# A minibinder against an mRNA interferase

Target sequence: MLIKQYEIWIADLNPQVGTEPGKTRPVLIIQTNLLNKIPHPSTIICPITTKVENKADILRVHLRKGMANLHENCDVLIDQIRAIDNKRLIKKVGELPNELIDKVKENITIILDLE

Starting binder, 75 residues: VKYTAEFYEREAAELLKELDRVTAKVKAAGGNDPYLLRERRRILHAVLIALQLAPIFARGYGDDYDPNAPYDNYQ

In silico complex, binder last:
Amino acid sequence: MLIKQYEIWIADLNPQVGTEPGKTRPVLIIQTNLLNKIPHPSTIICPITTKVENKADILRVHLRKGMANLHENCDVLIDQIRAIDNKRLIKKVGELPNELIDKVKENITIILDLE
Amino acid sequence: VKYTAEFYEREAAELLKELDRVTAKVKAAGGNDPYLLRERRRILHAVLIALQLAPIFARGYGDDYDPNAPYDNYQ
Repeated sequence: MLIKQYEIWIADLNPQVGTEPGKTRPVLIIQTNLLNKIPHPSTIICPITTKVENKADILRVHLRKGMANLHENCDVLIDQIRAIDNKRLIKKVGELPNELIDKVKENITIILDLE
Repeated sequence: VKYTAEFYEREAAELLKELDRVTAKVKAAGGNDPYLLRERRRILHAVLIALQLAPIFARGYGDDYDPNAPYDNYQ
């Protein structure tokens, strides 16, 4: 299985636990290709939701309908970053547009206090 | 702790008071202290995060995935 950073995949996040996003949904691959090429048996991701909040520009990165072949306006959930086993990944559906990569990095840096 | 829009609005108001205090410290130090500038930026981010959590929790938290979205059928 070839997984690349900033690809968007459908993943099985069942069962839902507490406030964590569950169900089968798109995820953004955050994990570095240094791990992906070895490979690593798990992947670091951010879930994607269709329950958008346009006012949340730090906690979310907004994807317009059609980006990454997604059928709805969506938000990448930066505050829900997590590892998943690679067996949860079902299929690649697209890639994050290059113009959004810096926004994803910026928001992760803020959320993880890496400055 | 009850995670509501009103809770996060109150937290934002308290963080704004803290932002005012650190802004005064930045000015008193001449505006160029890198540690105070970083602290002000961190507090500003905390204000913005609290203000973003308020509308998210106004609609409820938990499963925020739309069960009717086309991606629910990728099983």

The site on the target, an mRNA interferase, ran from Ile110, Asp113 and Glu115 near its C-terminus, across the loop bearing Ile58 and Leu59, to a surface around Arg25, Pro26 and Ile10. The binder's second helix covered the first two regions, and its long C-terminal tail covered the third. All structures and changes in binding described here were computed, with none measured. Each variant was built on, and compared with, the best design so far, called the template.

## The second helix and the tail

The substitution D64V left predicted affinity essentially unchanged, and the template was kept. The tail's Asp64 had formed a salt bridge with target Arg25 and rested against Lys51, whereas valine only grazed Lys51. The bridge apparently contributed little, as is common for ion pairs that compete with water.

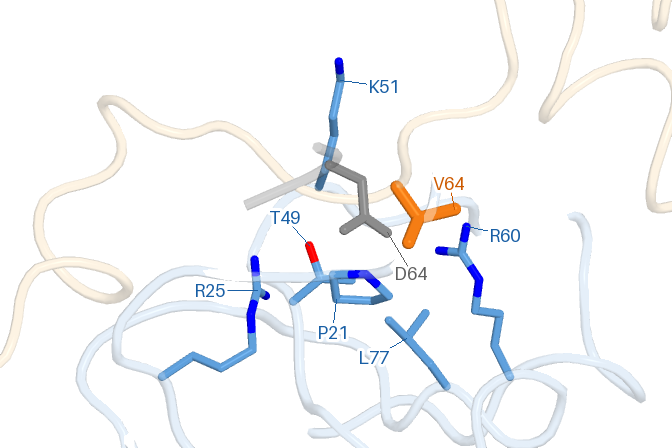
D64V near target Arg25 and Lys51, with the old side chain in gray, the new one in orange and target residues in blue. These views use one predicted model apiece and draw its polar contacts as dashes; the description keeps to bonds found in a majority of the models.

With I49Y, predicted affinity fell sharply. Ile49, on the helix, had made nonpolar contact with target Ile58 and Leu59, and the tyrosine variant could not be placed reliably on the target. A long aromatic side chain with a polar tip probably did not fit this aliphatic patch.

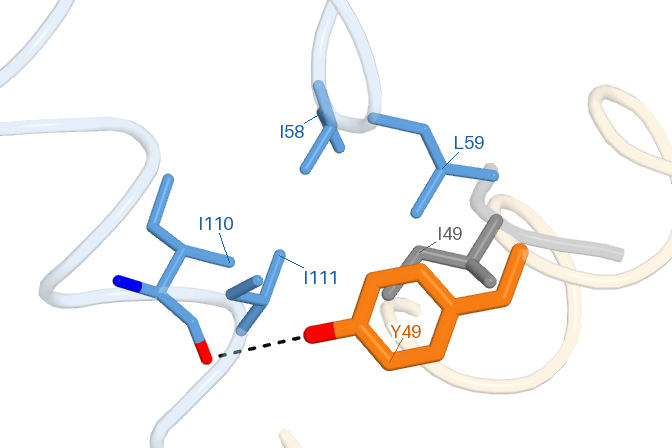
I49Y beside target Ile58, Leu59, Ile110 and Ile111.

R42A + D64T + Y65I + D66E came out far behind in the prediction. Ala42 gave up the helix's salt bridge from that position to target Asp113, and Arg38 lost its own as well. In the tail, Thr64 lacked the bridge to target Arg25. Ile65 traded tyrosine's contacts with Arg25 and Pro26 for Pro21 and Leu77, adding main-chain hydrogen bonds to Arg25 and Thr49, while Glu66 paired with Lys23. The loss at Asp113 was a plausible cause, though it was not isolated.

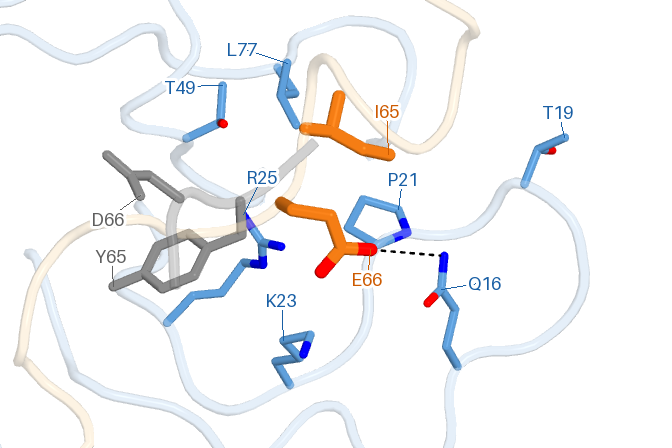
Y65I and D66E near target Pro21, Lys23, Arg25 and Leu77, with the old binder overlaid on the new pose.

Predicted affinity rose with Q52E, and this variant became the template. Gln52, on the helix, had hydrogen-bonded to the backbone of target Asp57, Ile58 and Leu59. Glutamate kept those bonds, while its close packing shifted from Leu59 toward Asp57. A charged carboxylate accepts hydrogen bonds from backbone NH groups more strongly than a neutral amide does, which probably explained the gain.

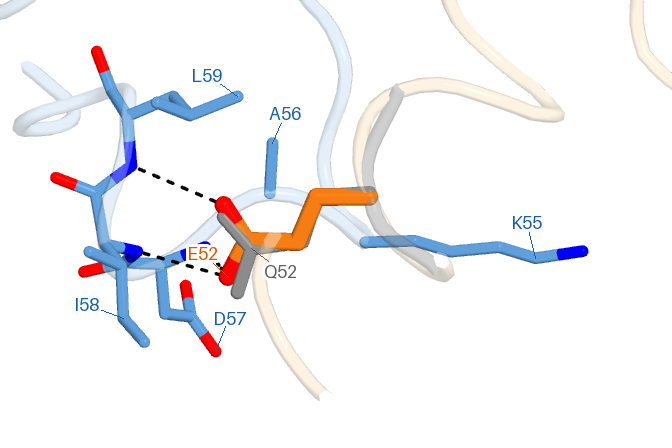
Q52E at the target loop from Lys55 to Leu59.

R59K + D64V + Y65H + P67W came out ahead in the prediction and was carried forward as the template. Lys59 lost arginine's links to target Glu53 and the Val52 backbone, and Val64 moved from Lys51 to Thr19. Where Pro67 had touched Lys23, tryptophan lay across target Arg25, Pro26, Ile48, Thr49 and Thr50, largely the surface Tyr65 had covered.

His65 instead met target Pro21, Leu77 and Gln80, hydrogen-bonded to the Thr19 backbone, and used its own main chain to bond to Arg25 and Thr49. The binder's unchanged Asp66 gained a salt bridge with Lys23 and main-chain bonds to Thr49 and Thr50. The tail seemed to have found a fuller fit, but no single substitution could take the credit.

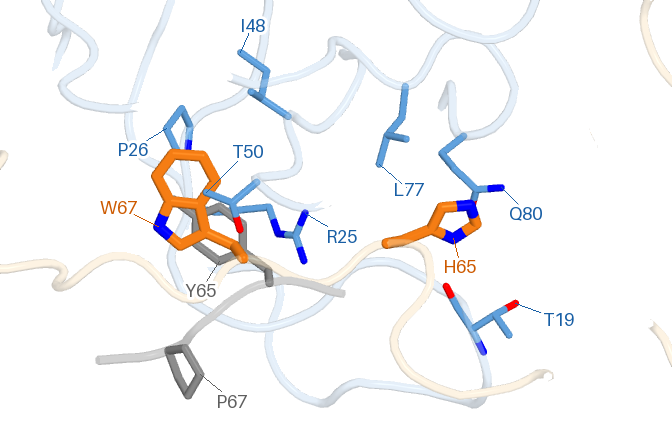
Y65H and P67W among target Thr19, Arg25, Pro26, Ile48 and Gln80, with the old binder overlaid on the new pose.

## Along the helix

P55H lowered predicted affinity. Histidine touched target Glu53 and Lys55 just as the binder's proline had, so the local contacts explained little. Further along, Tyr61 and His65 lost their hold on target Thr19, and His65 also left Gln80. Proline's rigid ring may have helped set the path from helix to tail.

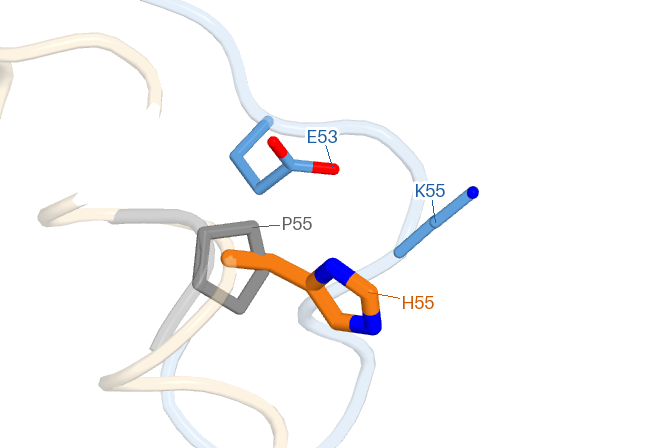
P55H next to target Glu53 and Lys55.

Shortening the binder's acid with E52D caused a large fall in predicted affinity. Aspartate still bonded to the backbone of target Asp57, Ile58 and Leu59, but the binder's Ile49 lost contact with Ile58 and Leu59. With one methylene fewer, the side chain presumably reached the loop only by disturbing the neighboring nonpolar fit.

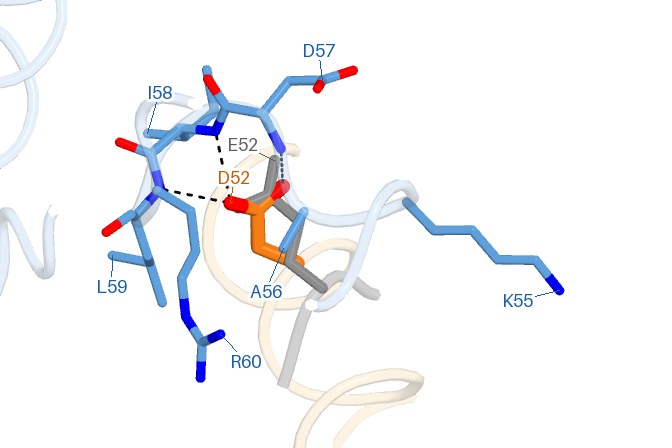
E52D at the target loop from Lys55 to Arg60.

R41Y finished well behind the template in the prediction. Arg41 had formed a salt bridge with target Glu115, while tyrosine merely brushed Ile110. The binder settled in a different position, with Tyr61 and His65 losing target Thr19. A neutral ring evidently could not replace a long cation at this acidic end of the site.

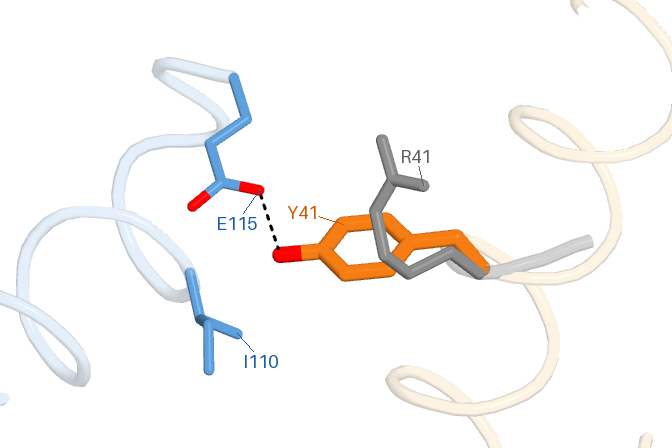
R41Y near target Ile110 and Glu115.

## Around target Thr50 and Glu53

N68D made no appreciable difference to predicted affinity and was not adopted. Aspartate retained the side-chain and main-chain hydrogen bonds that the tail's Asn68 had made to target Thr50, and added a salt bridge with Lys51. The cost of stripping water from the charges may have offset their attraction.

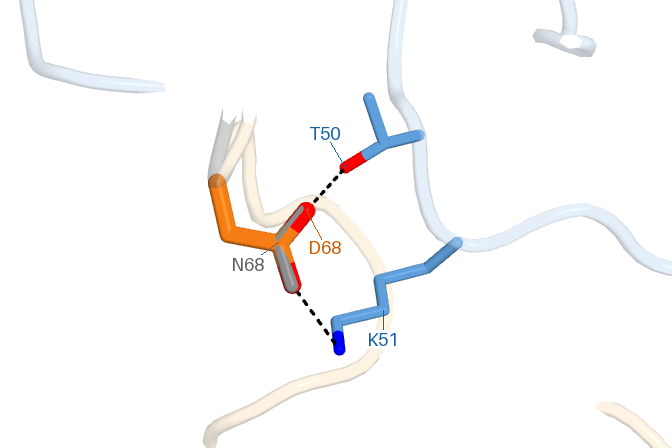
N68D beside target Thr50 and Lys51.

Predicted affinity dropped steeply with I56W. Tryptophan lay against target Glu53 and Arg60, as isoleucine had, but the binder's Pro55 lost Glu53 and His65 lost Thr19 and Gln80. The bulky ring probably pushed this end of the helix out of place and unsettled the tail.

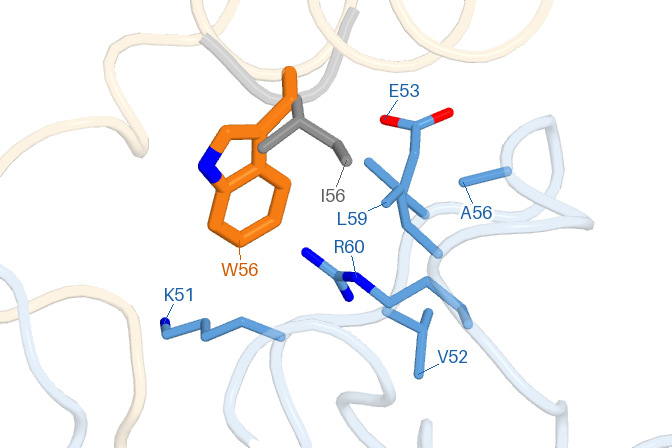
I56W near target Glu53, Ala56, Leu59 and Arg60.

The variant P55E + I56P + D66Q + N73S also came out far behind in the prediction. Glu55 put a negative charge close to target Glu53, and Pro56, a poor residue within a helix, hardly reached Glu53 and lost Arg60. Gln66 lacked aspartate's salt bridge to target Lys23 and its main-chain bonds to Thr49 and Thr50, while Ser73 kept only faint contact with His71. Any of these could have contributed.

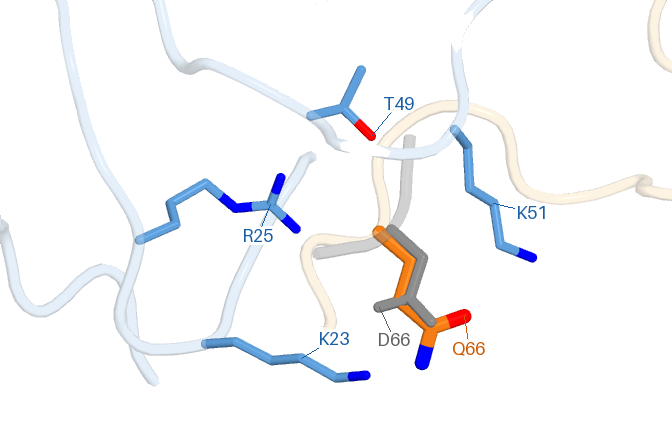
D66Q near target Lys23, Arg25, Thr49 and Lys51.

## The tail's tip and the middle of the helix

Y74D came out behind in the prediction. The binder's Tyr74 had nestled among target Ile10, Leu70, His71 and Val93 and hydrogen-bonded to the His71 backbone. Aspartate made no lasting contact, and the binder's Asn68 lost its side-chain bond to Thr50. A short, charged group seemed ill suited to this largely nonpolar surface.

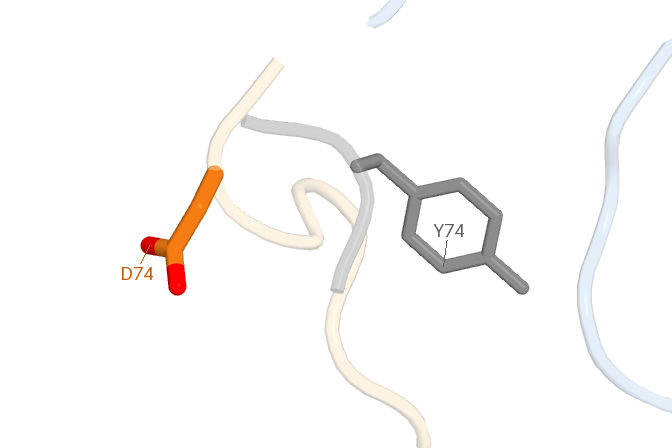
Y74D with the old binder overlaid on the new pose, and no target residue near enough to be drawn.

For L48W + I49R + Y71L + Y74H, predicted affinity fell a long way. In the template, Leu48 and Ile49 had met target Ile58, with Ile49 also reaching Leu59. Tyr71 had lain against target Ile10 and Thr24, and Tyr74 against the patch just described. The variant yielded no trustworthy arrangement of the complex. Adding bulk and charge to the helix's nonpolar face while replacing both tyrosines probably disrupted both regions, but the effects could not be separated.

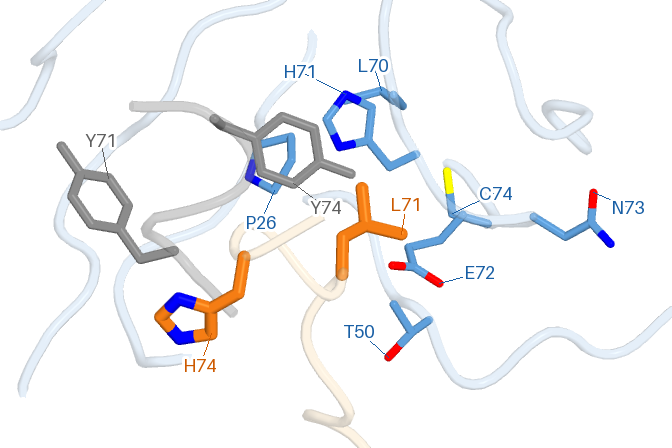
Y74H and Y71L near target Pro26, Leu70, His71 and Glu72, with the variant overlaid on the earlier design's pose.

E52V likewise sent predicted affinity far down. The binder's Glu52 had bonded to the backbone of target Asp57, Ile58 and Leu59, and with valine the binding mode became uncertain. Valine's side chain cannot form hydrogen bonds. Taken with the glutamine and aspartate results, this suggested that the loop required both an acceptor and sufficient reach.

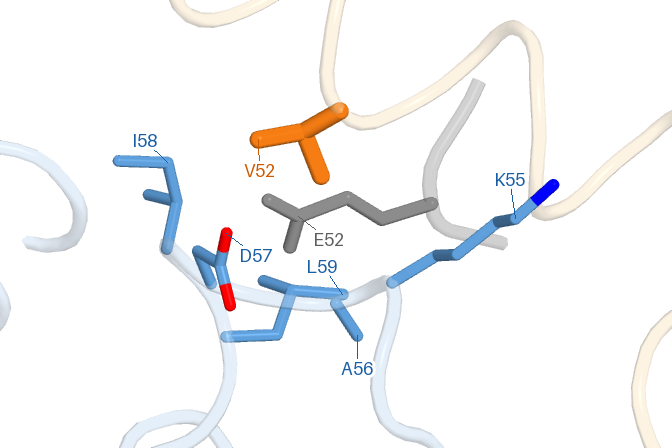
E52V at the target loop from Lys55 to Leu59.

## The tail and its junction with the helix

H65K put the binder far behind in the prediction. Histidine's hydrogen bonds to target Thr19, Arg25 and Thr49 disappeared, as did its contacts with Pro21, Leu77 and Gln80, and lysine only skimmed Thr50. The adjacent Asp66 lost its links to target Lys23 and Thr49. A compact ring probably seated this stretch better than a flexible cation could so near target Lys23 and Arg25.

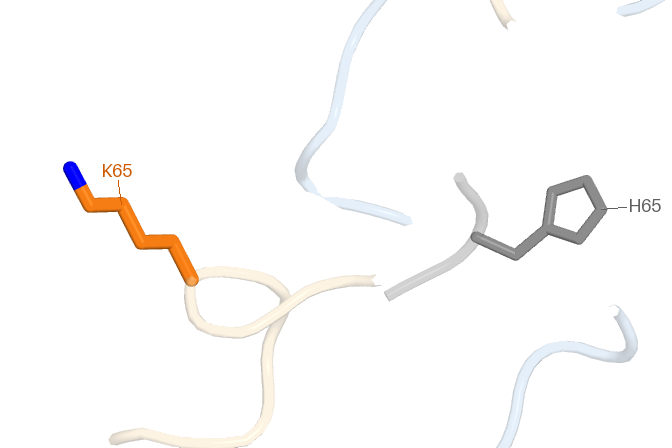
H65K with the old binder overlaid on the new pose, and no target residue near enough to be drawn.

Predicted affinity fell with P55A. Alanine preserved the contacts with target Glu53 and Lys55, yet the binder's Tyr61, Val64 and His65 all lost their interactions with target Thr19. Since a small residue and the larger histidine had similar effects, proline's constraint on the backbone was a likelier explanation than size.

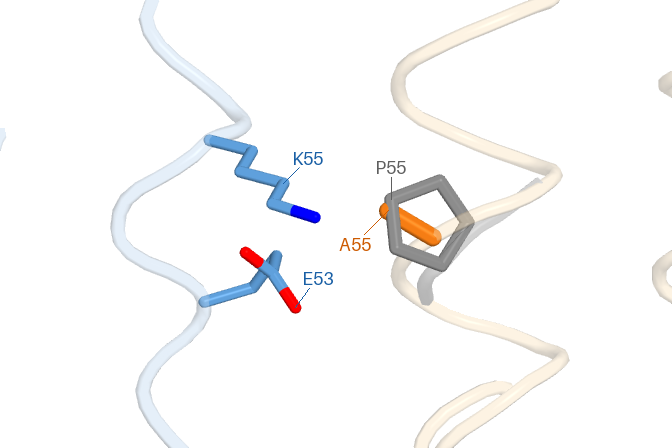
P55A next to target Glu53 and Lys55.

Y74E trailed the template in the prediction. Like aspartate, glutamate found no stable partner in place of tyrosine's contacts with target Ile10, Leu70, His71 and Val93. The binder moved on the target, and its Asp66 lost main-chain bonding to Thr50. Extra length did not rescue the acid, consistent with a patch that preferred a broad, uncharged ring.

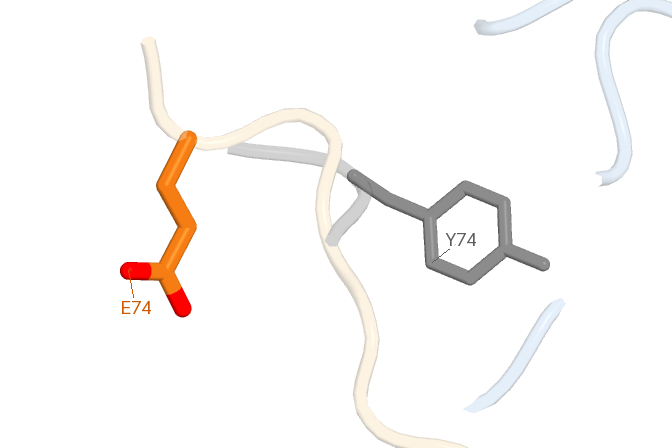
Y74E with the old binder overlaid on the new pose, and no target residue near enough to be drawn.

L48R + H65T + D66P + Y74W brought a large fall in predicted affinity. Arg48 still touched target Ile58, as leucine had, but Thr65 lost histidine's hydrogen bonds and scarcely reached Arg25 and Thr49. Pro66, with neither a charge nor a backbone NH, retained only the contact with target Lys51. Trp74 kept only Ile10 from tyrosine's partners. The loss of the tail's hydrogen bonds was a likely cause, though the substitutions were not tested separately.

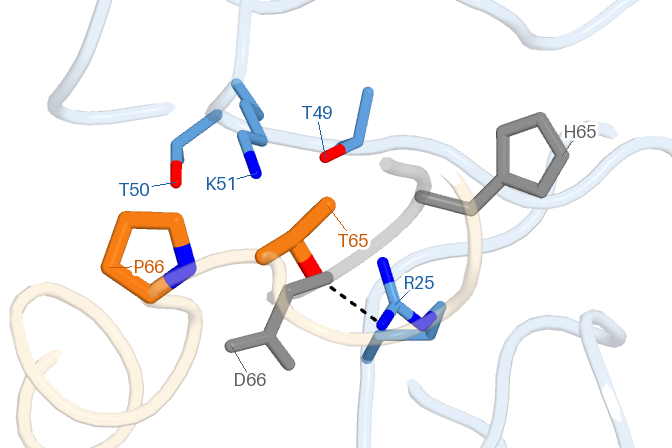
H65T and D66P near target Arg25, Thr49, Thr50 and Lys51, with the old binder overlaid on the new pose.

## The interface as a whole

The best design carried Q52E + R59K + D64V + Y65H + P67W. It came out far ahead of the starting binder in the prediction, with a confidently modelled interface.

Its sequence: VKYTAEFYEREAAELLKELDRVTAKVKAAGGNDPYLLRERRRILHAVLIALELAPIFAKGYGDVHDWNAPYDNYQ

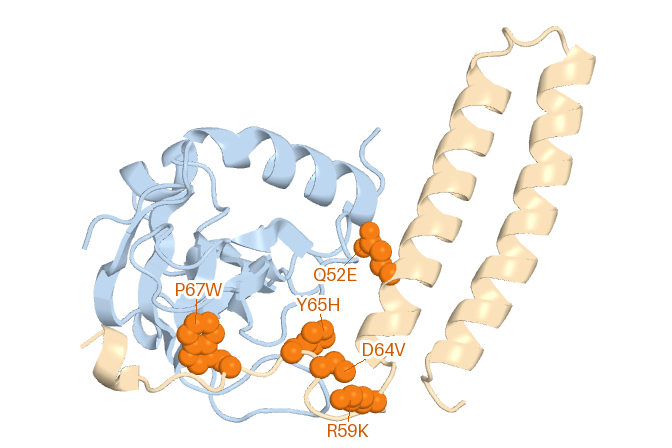
The whole final complex, with the target in pale blue, the binder in pale orange and side chains that differ from the start as orange spheres.

On the helix, the predictions favored arginine at 41 facing target Glu115, with Arg38 and Arg42 paired with Asp113. They favored aliphatic side chains at 48 and 49 against target Ile58 and Leu59, and glutamate at 52 to accept hydrogen bonds from that loop's backbone. Proline at 55 and isoleucine at 56 suited the region around target Glu53.

In the tail, they favored His65, Asp66 and Trp67 together: a compact polar ring toward target Thr19, an acid beside Lys23 with a main chain free to bond to Thr49 and Thr50, and a broad aromatic over Arg25 and Pro26. Tyrosine at 74 suited the patch around target Ile10 and Val93.

The substitutions to avoid, by these predictions, were large aromatics at binder positions 41, 49 and 56, a shorter or nonpolar residue at 52, replacement of Pro55, lysine at 65 and acids at 74. Removing a salt bridge at 64 or adding one at 68 mattered little, so a new ion pair was not in itself a reason to expect tighter binding.